# Designing a minibinder for phosphohistidine phosphatase SixA

The target is phosphohistidine phosphatase SixA from a Chloroflexota bacterium.

Target sequence: MILYFFRHGDAEYQAGLSDHDRQLTPKGIFRTKNAAAVLKNLGIKPDYIFSSPRIRAKQTADILADTLGTSVEIRDELNFDFNLMLLHQLLKGKTTETKIMLVGHNPSMSEVVSQLTGTQIEMKKGGLARVDLITASSGMLVWLIAPKIFDAITKS

The 65-residue starting binder: DDDIVIIEITVPPDDDDDDDKAEVVVIFVKLNDPSSKKLLKEILKAFNLTVTKTGSNGPRIVATV

A model of the two together, with the target as the first chain:
């Protein structure tokens, strides 16, 4: 089973908006589009895209989905309380050949990836980690890519 | 096909980036996958890097951009 952990892009505060309703900045949108284009050129198409209900995560997921051709499903498990047990809820009924993209928040995204892989990592906004599961609770960190890497690829 | 490549790329913080860390790590653990091989090739091209096989543990690249 292949898991793609995507931390939502850069987001701003606007007066009168709750935290839930915070939106991506123009930079967050642009960098997410760069990431999506790189992933498409690599032939990466997840079977599922799950997103936190927070608007900045949903916007991130929608950009990825539009380019990759996969629909978005909103999952409360990917909100701020995301953890390894809630990851198991998301994986129920999936097969070893299933590819799932998970769009969420820090610190929980970094903590779950670190717990799965035994590698202490920190994800950046708009960053992406690929984890190939070995068991239900352990996996191999295949790669960890910051948004500046996607930007560099699209500029070359 | 079980080759493991450890690639560490450090990217300085951008003035308009919300990240104040100077380090960005790219880790490749398994290269028997076509998409991961292609991603590595794109990264090497974008940063003008080459992979040189050294020692018994396979190639390792450490770069600062």
């Amino acid at each position: 089973m292949i898991l793609y952990f995507f931390r939502h892009g850069d987001a701003e505060y606007q007066a009168g908006l709750s935290d839930h309703d915070r939106q991506l900045t123009p930079k967050g949108i642009f960098r997410t589009k760069n990431a999506a284009a790189v992933l498409k050129n690599l032939g990466i198409k997840p079977d599922y895209i799950f997103s936190s209900p927070r608007i900045r995560a949903k916007q991130t997921a929608d950009i990825l989905a539009d380019t990759l051709g996969t629909s978005v499903e909103i999952r409360d498990e990917l909100n701020f309380d995301f953890n390894l047990m809630l990851l198991h809820q998301l994986l129920k009924g999936k097969t070893t050949e299933t590819k799932i993209m998970l769009v969420g928040h820090n610190p929980s995204m970094s903590e779950v990836v670190s717990q799965l892989t035994g590698t202490q990592i920190e994800m950046k906004k708009g960053g992406l980690a690929r984890v190939d599961l070995i068991t239900a609770s352990s996996g191999m960190l295949v790669w960890l890519i910051a948004p500046k890497i996607f930007d560099a690829i699209t500029k070359s | 096909d079980d080759d493991i490549v450890i690639i560490e790329i450090t990217v300085p913080p951008d003035d308009d980036d919300d990240d104040d860390k100077a380090e960005v790590v790219v880790i490749f653990v398994k290269l028997n996958d076509p998409s991961s091989k292609k991603l590595l090739k794109e990264i090497l091209k974008a940063f003008n890097l080459t992979v040189t096989k050294t020692g018994s543990n396979g190639p390792r690249i450490v770069a600062t951009v």

The site spans the target's strand around Val142, the following helix bearing Lys148, Ile149 and Ile153, and a neighbouring helix bearing Asn41 and Leu42. All structures and outcomes here are computed, not measured in an assay.

Each mutant is made from the best design so far and compared with it. Residues belong to the binder unless marked as the target's.

## Mutant 1

Problem: Strand residue Val29 grazes target Val142, and helix residue Glu42 rests on target Ile153. Predicted verdict on p.Val29Ile with p.Glu42Leu?

Solution: Beneficial, and both carry forward. Leu42 meets target Ile153, plausibly suiting that nonpolar partner better than a charge does. Ile29 also brushes target Trp143 and Ile145, while Phe28 gains a backbone hydrogen bond to target Leu144. Neither mutation can be credited separately.

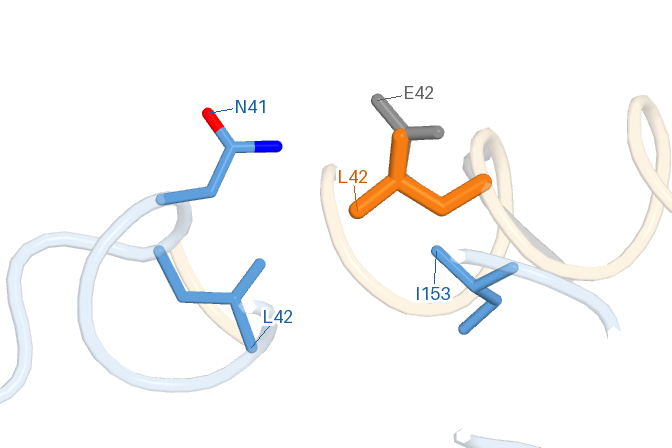
Mutation p.Glu42Leu near target Asn41, Leu42 and Ile153, with the old side chain gray, the new one orange and target residues blue. Throughout, dashed lines are the polar contacts of just the one model drawn; the discussion ignores those that don't recur across predictions.

## Mutant 2

Problem: On the second strand, Phe28 touches target Leu141 and Val142, and Lys30 touches target Val142. How do p.Phe28His and p.Lys30Arg affect the predicted favourability of binding?

Solution: It goes up, and both are kept. His28 hydrogen-bonds to the backbone of target Leu141, Arg30 reaches target Met140, and the backbone pairing with the target strand persists. Either new contact could contribute.

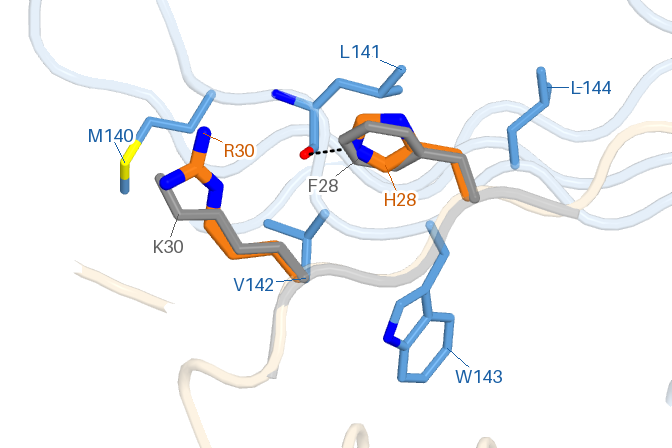
Mutations p.Phe28His and p.Lys30Arg beside target Met140 through Leu144.

## Mutant 3

Problem: In the helix, Ser35 hydrogen-bonds to target Arg130, while Lys38 hydrogen-bonds to target Asn41 and touches target Leu42. Evaluate the effect of p.Ser35Ala with p.Lys38Glu on predicted affinity.

Solution: No discernible effect, so neither is kept. Ala35 grazes target Leu42, Ile44 and Trp143, and Glu38 retains only target Leu42. The lost hydrogen bonds may be worth little, since water competes for such partners.

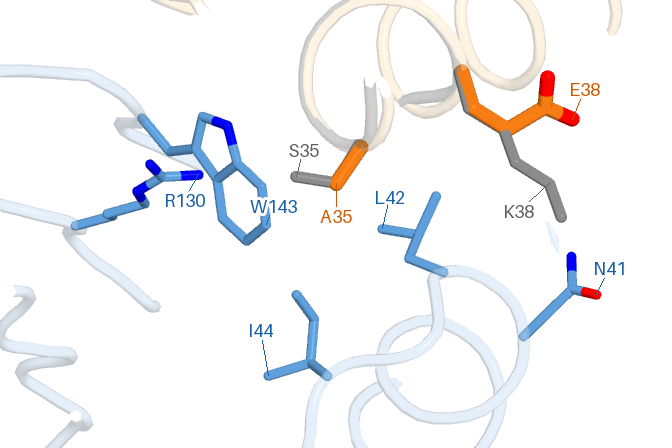
Mutations p.Ser35Ala and p.Lys38Glu with target Asn41, Leu42, Ile44, Arg130 and Trp143.

## Mutant 4

Problem: Strand residue Ile27 lies against target Ile149, and Ser35 bonds to target Arg130. Predicted verdict on p.Ile27Val with p.Ser35Ala?

Solution: Neutral, and neither is adopted. Ser35's bond disappears, but Val27 still reaches target Ile149, so the shorter side chain seems sufficient.

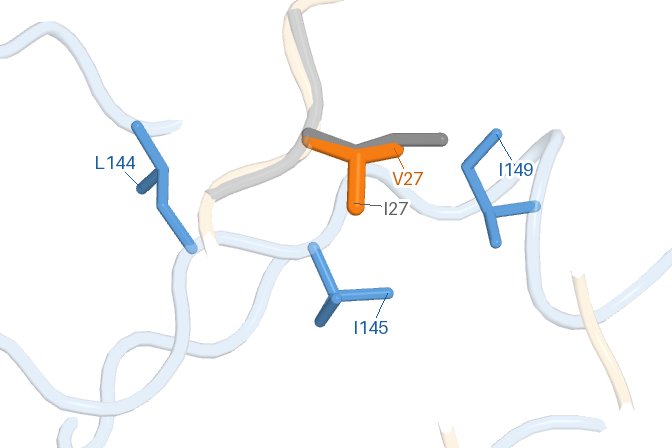
Mutation p.Ile27Val near target Leu144, Ile145 and Ile149.

## Mutant 5

Problem: Ile27 touches target Ile149, and helix residue Ile43 touches target Ile149 and Ile153. What do p.Ile27Val and p.Ile43Val do to the modelled favourability of binding?

Solution: It is essentially unaffected, and both isoleucines stay. Val27 holds its contact, while Val43 only skims its partners. Neighbouring nonpolar residues may cover the patch well enough.

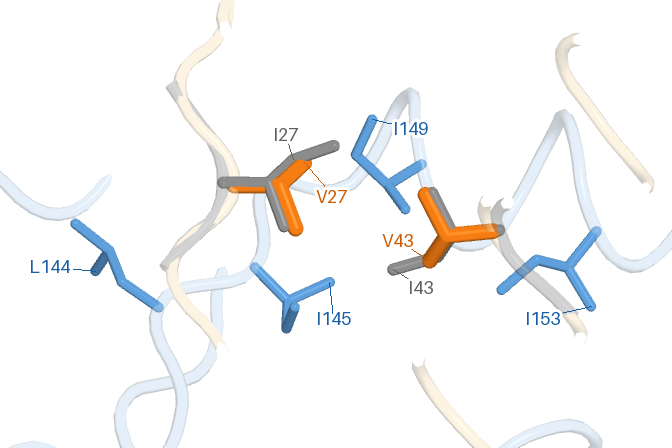
Mutations p.Ile27Val and p.Ile43Val with target Leu144, Ile145, Ile149 and Ile153.

## Mutant 6

Problem: Ser35 bonds to target Arg130, while Val62, on the third strand, has no lasting target contact. Evaluate p.Ser35Ala with p.Val62Asp for predicted affinity.

Solution: No discernible effect, and neither carries forward. Ala35 again makes only glancing contacts. Asp62 also stays off the target, which probably explains why its charge is tolerated.

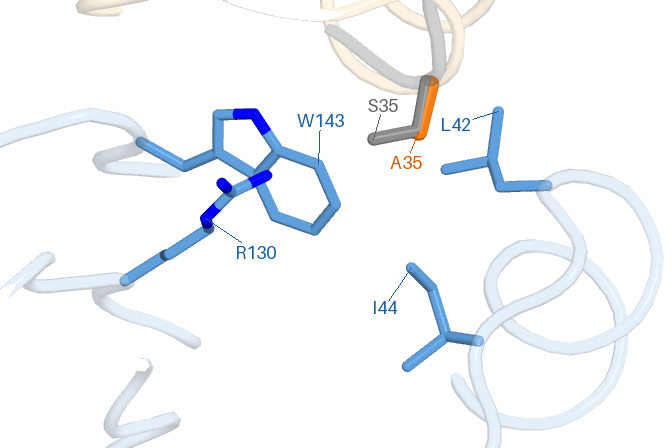
Mutation p.Ser35Ala near target Leu42, Ile44, Arg130 and Trp143.

## Mutant 7

Problem: Loop residue Asn32 hydrogen-bonds to target Asp132 and touches target Val142. Predicted verdict on p.Asn32Val?

Solution: Neutral, so Asn32 stays. Valine keeps the nonpolar contact but cannot form the hydrogen bond, and Ser35 loses its bond too. New salt bridges from Asp14 and Asp16 to target Lys148 and Arg31, respectively, might compensate.

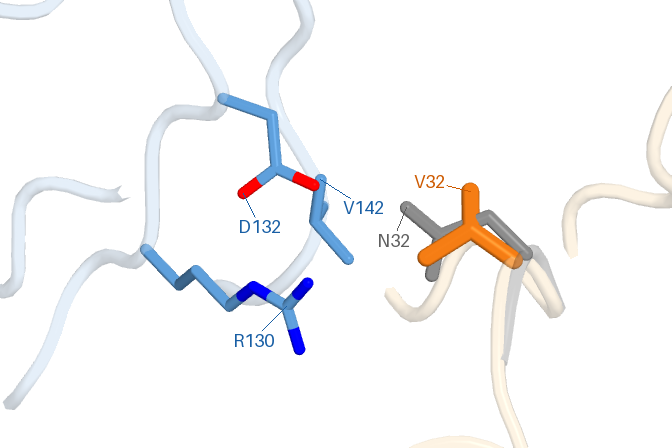
Mutation p.Asn32Val beside target Arg130, Asp132 and Val142.

## Mutant 8

Problem: Val11, on the first strand, leans on target Lys148. How does p.Val11Phe affect the predicted favourability of binding?

Solution: It goes up, making this the best design so far. Phe11 touches both target Lys148 and Ile149, and Val25 gains contact with target Ala146. The larger ring probably covers more nonpolar surface, including the lysine's hydrocarbon stem.

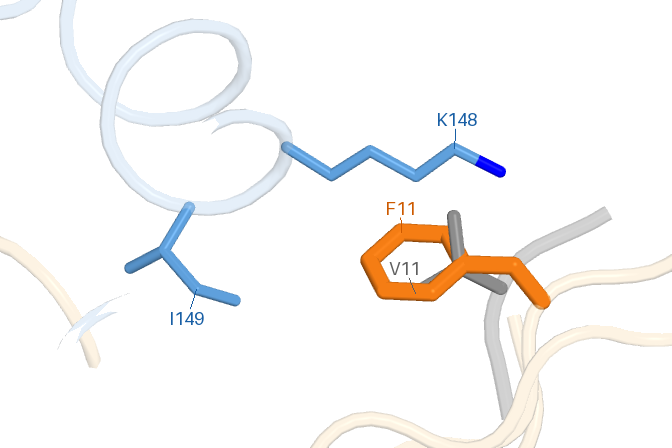
Mutation p.Val11Phe with target Lys148 and Ile149.

## Mutant 9

Problem: Ser35 still bonds to target Arg130. Evaluate the effect of p.Ser35Ala alone on computed affinity.

Solution: No discernible effect, and serine stays. Alanine trades the bond for light contact with target Leu42, Ile44 and Trp143. Tested in isolation, the hydroxyl appears dispensable.

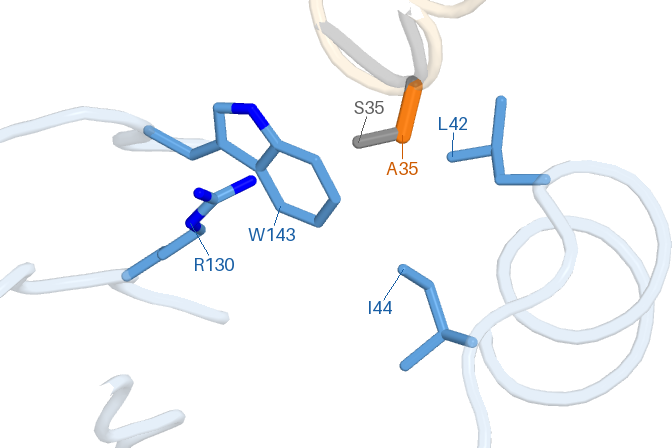
Mutation p.Ser35Ala among target Leu42, Ile44, Arg130 and Trp143.

## Mutant 10

Problem: Phe11 covers target Lys148 and Ile149, while helix residue Leu39 nestles against target Leu42, Trp143 and Ile145. Predicted verdict on p.Phe11Glu with p.Leu39Met?

Solution: Detrimental, so both are dropped. Met39 keeps leucine's partners. Glu11 forms a salt bridge with target Lys148 but leaves target Ile149, and Val25 loses target Ala146. Reduced nonpolar packing is a likely cause, though the flexible methionine may share responsibility.

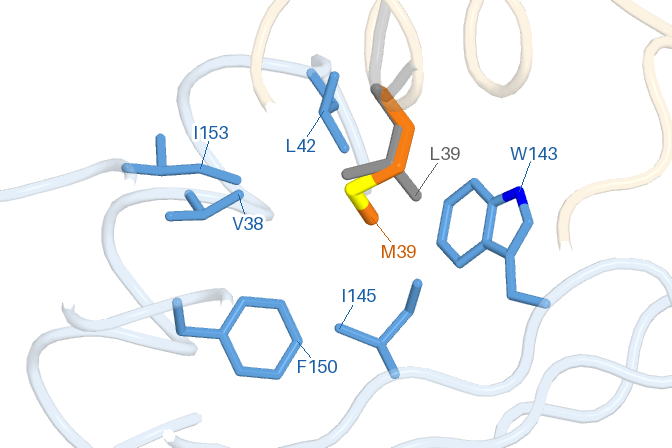
Mutation p.Leu39Met with target Val38, Leu42, Trp143, Ile145, Phe150 and Ile153.

## Mutant 11

Problem: In the helix, Ser36 hydrogen-bonds to target Trp143, and Ile43 sits against target Ile149 and Ile153. How do p.Ser36Glu and p.Ile43Asn affect the modelled favourability of binding?

Solution: It goes down sharply, and both are discarded. The prediction no longer places the binder reliably, so new contacts cannot be read. Glutamate may crowd target Trp143, or polar asparagine may suit the nonpolar patch poorly where valine is tolerated.

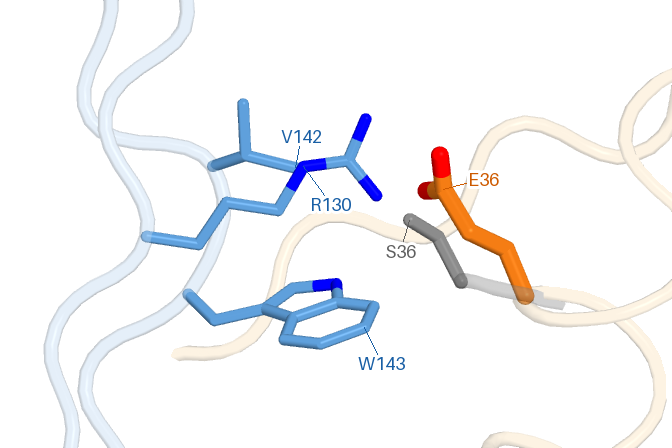
Mutation p.Ser36Glu near target Arg130, Val142 and Trp143.

## Mutant 12

Problem: Strand residue Val25 touches target Ala146 and Ile149, and Ile43 touches target Ile149 and Ile153. Evaluate p.Val25Ile with p.Ile43Val for expected affinity.

Solution: No discernible effect, and neither is retained. Ile25 adds contact with target Lys148, while Glu23 stops packing there and Val43 loosens. These shifts may cancel, or each may be minor.

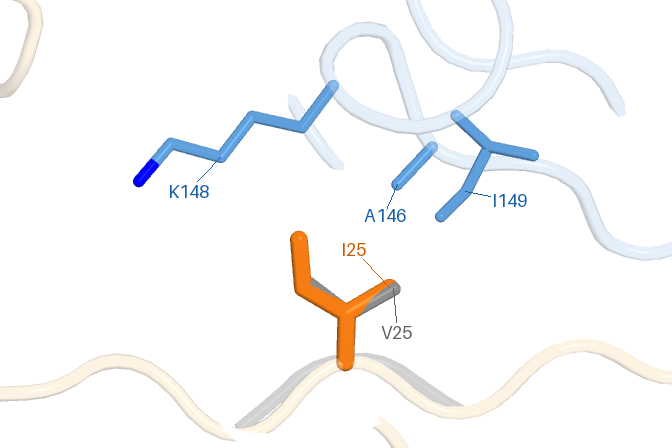
Mutation p.Val25Ile beside target Ala146, Lys148 and Ile149.

## Mutant 13

Problem: Ile9, on the first strand, grazes target Ile149, which Ile27 meets more fully. Predicted verdict on p.Ile9Leu with p.Ile27Val?

Solution: Neutral, so neither is kept. Both replacements preserve their contacts, probably because the chemistry changes little, although Phe11 slips off target Ile149.

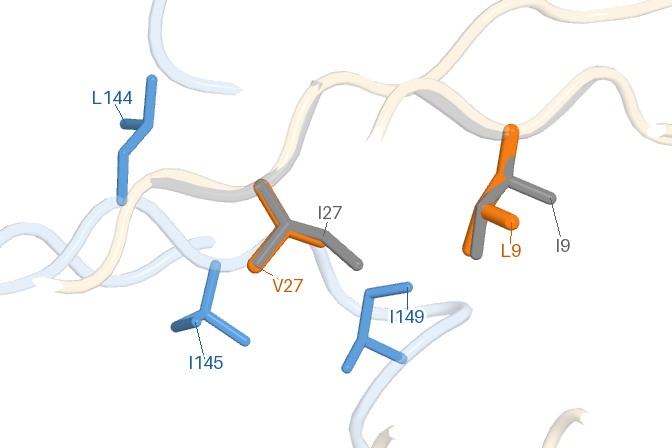
Mutations p.Ile9Leu and p.Ile27Val near target Leu144, Ile145 and Ile149.

## Mutant 14

Problem: Ile43 rests on target Ile149 and Ile153. How does p.Ile43Val alone affect the predicted favourability of binding?

Solution: It is about the same, and isoleucine stays. Valine only brushes these partners, suggesting that a slightly smaller nonpolar residue suffices.

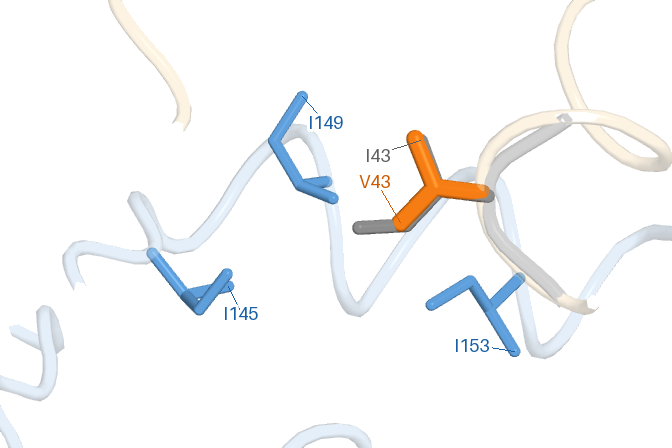
Mutation p.Ile43Val with target Ile145, Ile149 and Ile153.

## Mutant 15

Problem: Ile27 touches target Ile149, and His28 hydrogen-bonds to the backbones of target Leu141 and Leu144. Evaluate p.Ile27Val with p.His28Tyr for predicted affinity.

Solution: No discernible effect, and neither is adopted. Val27 keeps its contact. Tyr28 lies across target Leu141, Val142 and Leu144 and preserves the backbone pairing. It loses the bond to target Leu141, but Arg30 gains one, perhaps compensating.

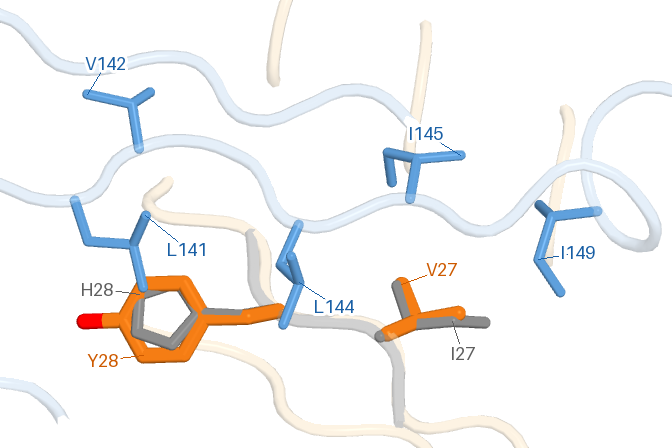
Mutations p.Ile27Val and p.His28Tyr with target Leu141, Val142, Leu144, Ile145 and Ile149.

## Mutant 16

Problem: Ile9 lightly touches target Ile149. Predicted verdict on p.Ile9Leu alone?

Solution: Neutral, so Ile9 stays. Leucine makes equally faint contact, suggesting a peripheral position. Ile43 loses target Ile153 without evident cost.

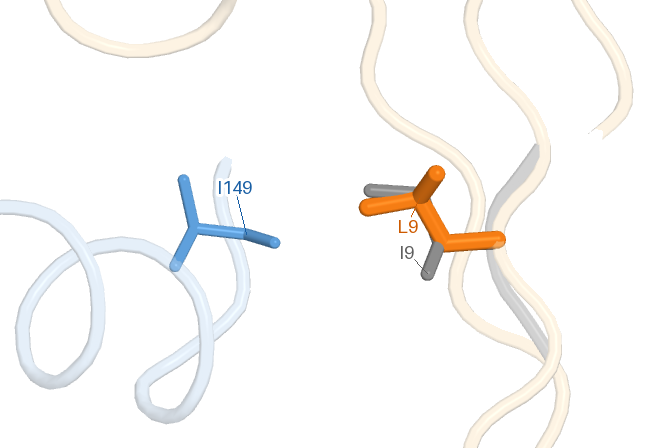
Mutation p.Ile9Leu beside target Ile149.

## What this target wants

The best design is mutant 8, carrying p.Val11Phe, p.Phe28His, p.Val29Ile, p.Lys30Arg and p.Glu42Leu. It is predicted to bind far better than the start, with a confidently modelled interface.

Final sequence: DDDIVIIEITFPPDDDDDDDKAEVVVIHIRLNDPSSKKLLKLILKAFNLTVTKTGSNGPRIVATV

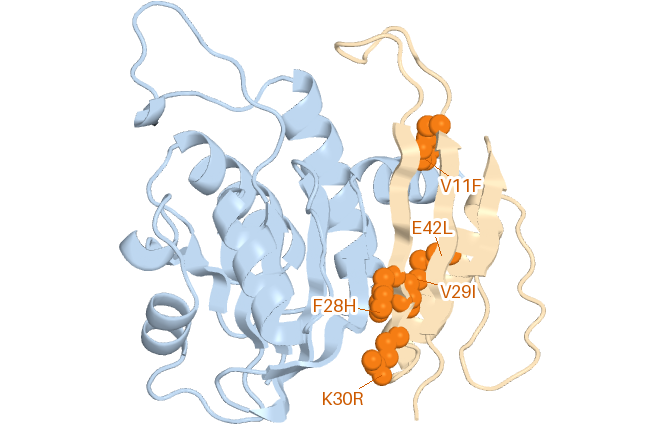
The final complex, with the target pale blue, the binder pale orange and side chains that differ from the start as orange spheres.

The predictions favor nonpolar coverage of the target helix from Lys148 to Ile153. Phe11 has the clearest individual support, joined by Val25, Ile27, Leu42, Ile43, Ala46 and Phe47, while Leu39 covers target Leu42, Trp143 and Ile145. They also favor pairing with the target strand through the backbones of positions 28 and 30, with histidine or tyrosine at 28 alongside Arg30.

Conservative nonpolar swaps at 9, 25, 27 and 43 change little, and the hydrogen bonds of Asn32, Ser35 and Lys38 appear replaceable. The predictions disfavor Glu11 with Met39, and especially Glu36 with Asn43. Although neither pair is separated, the cautious choice is to keep position 36 small and positions 11 and 43 nonpolar.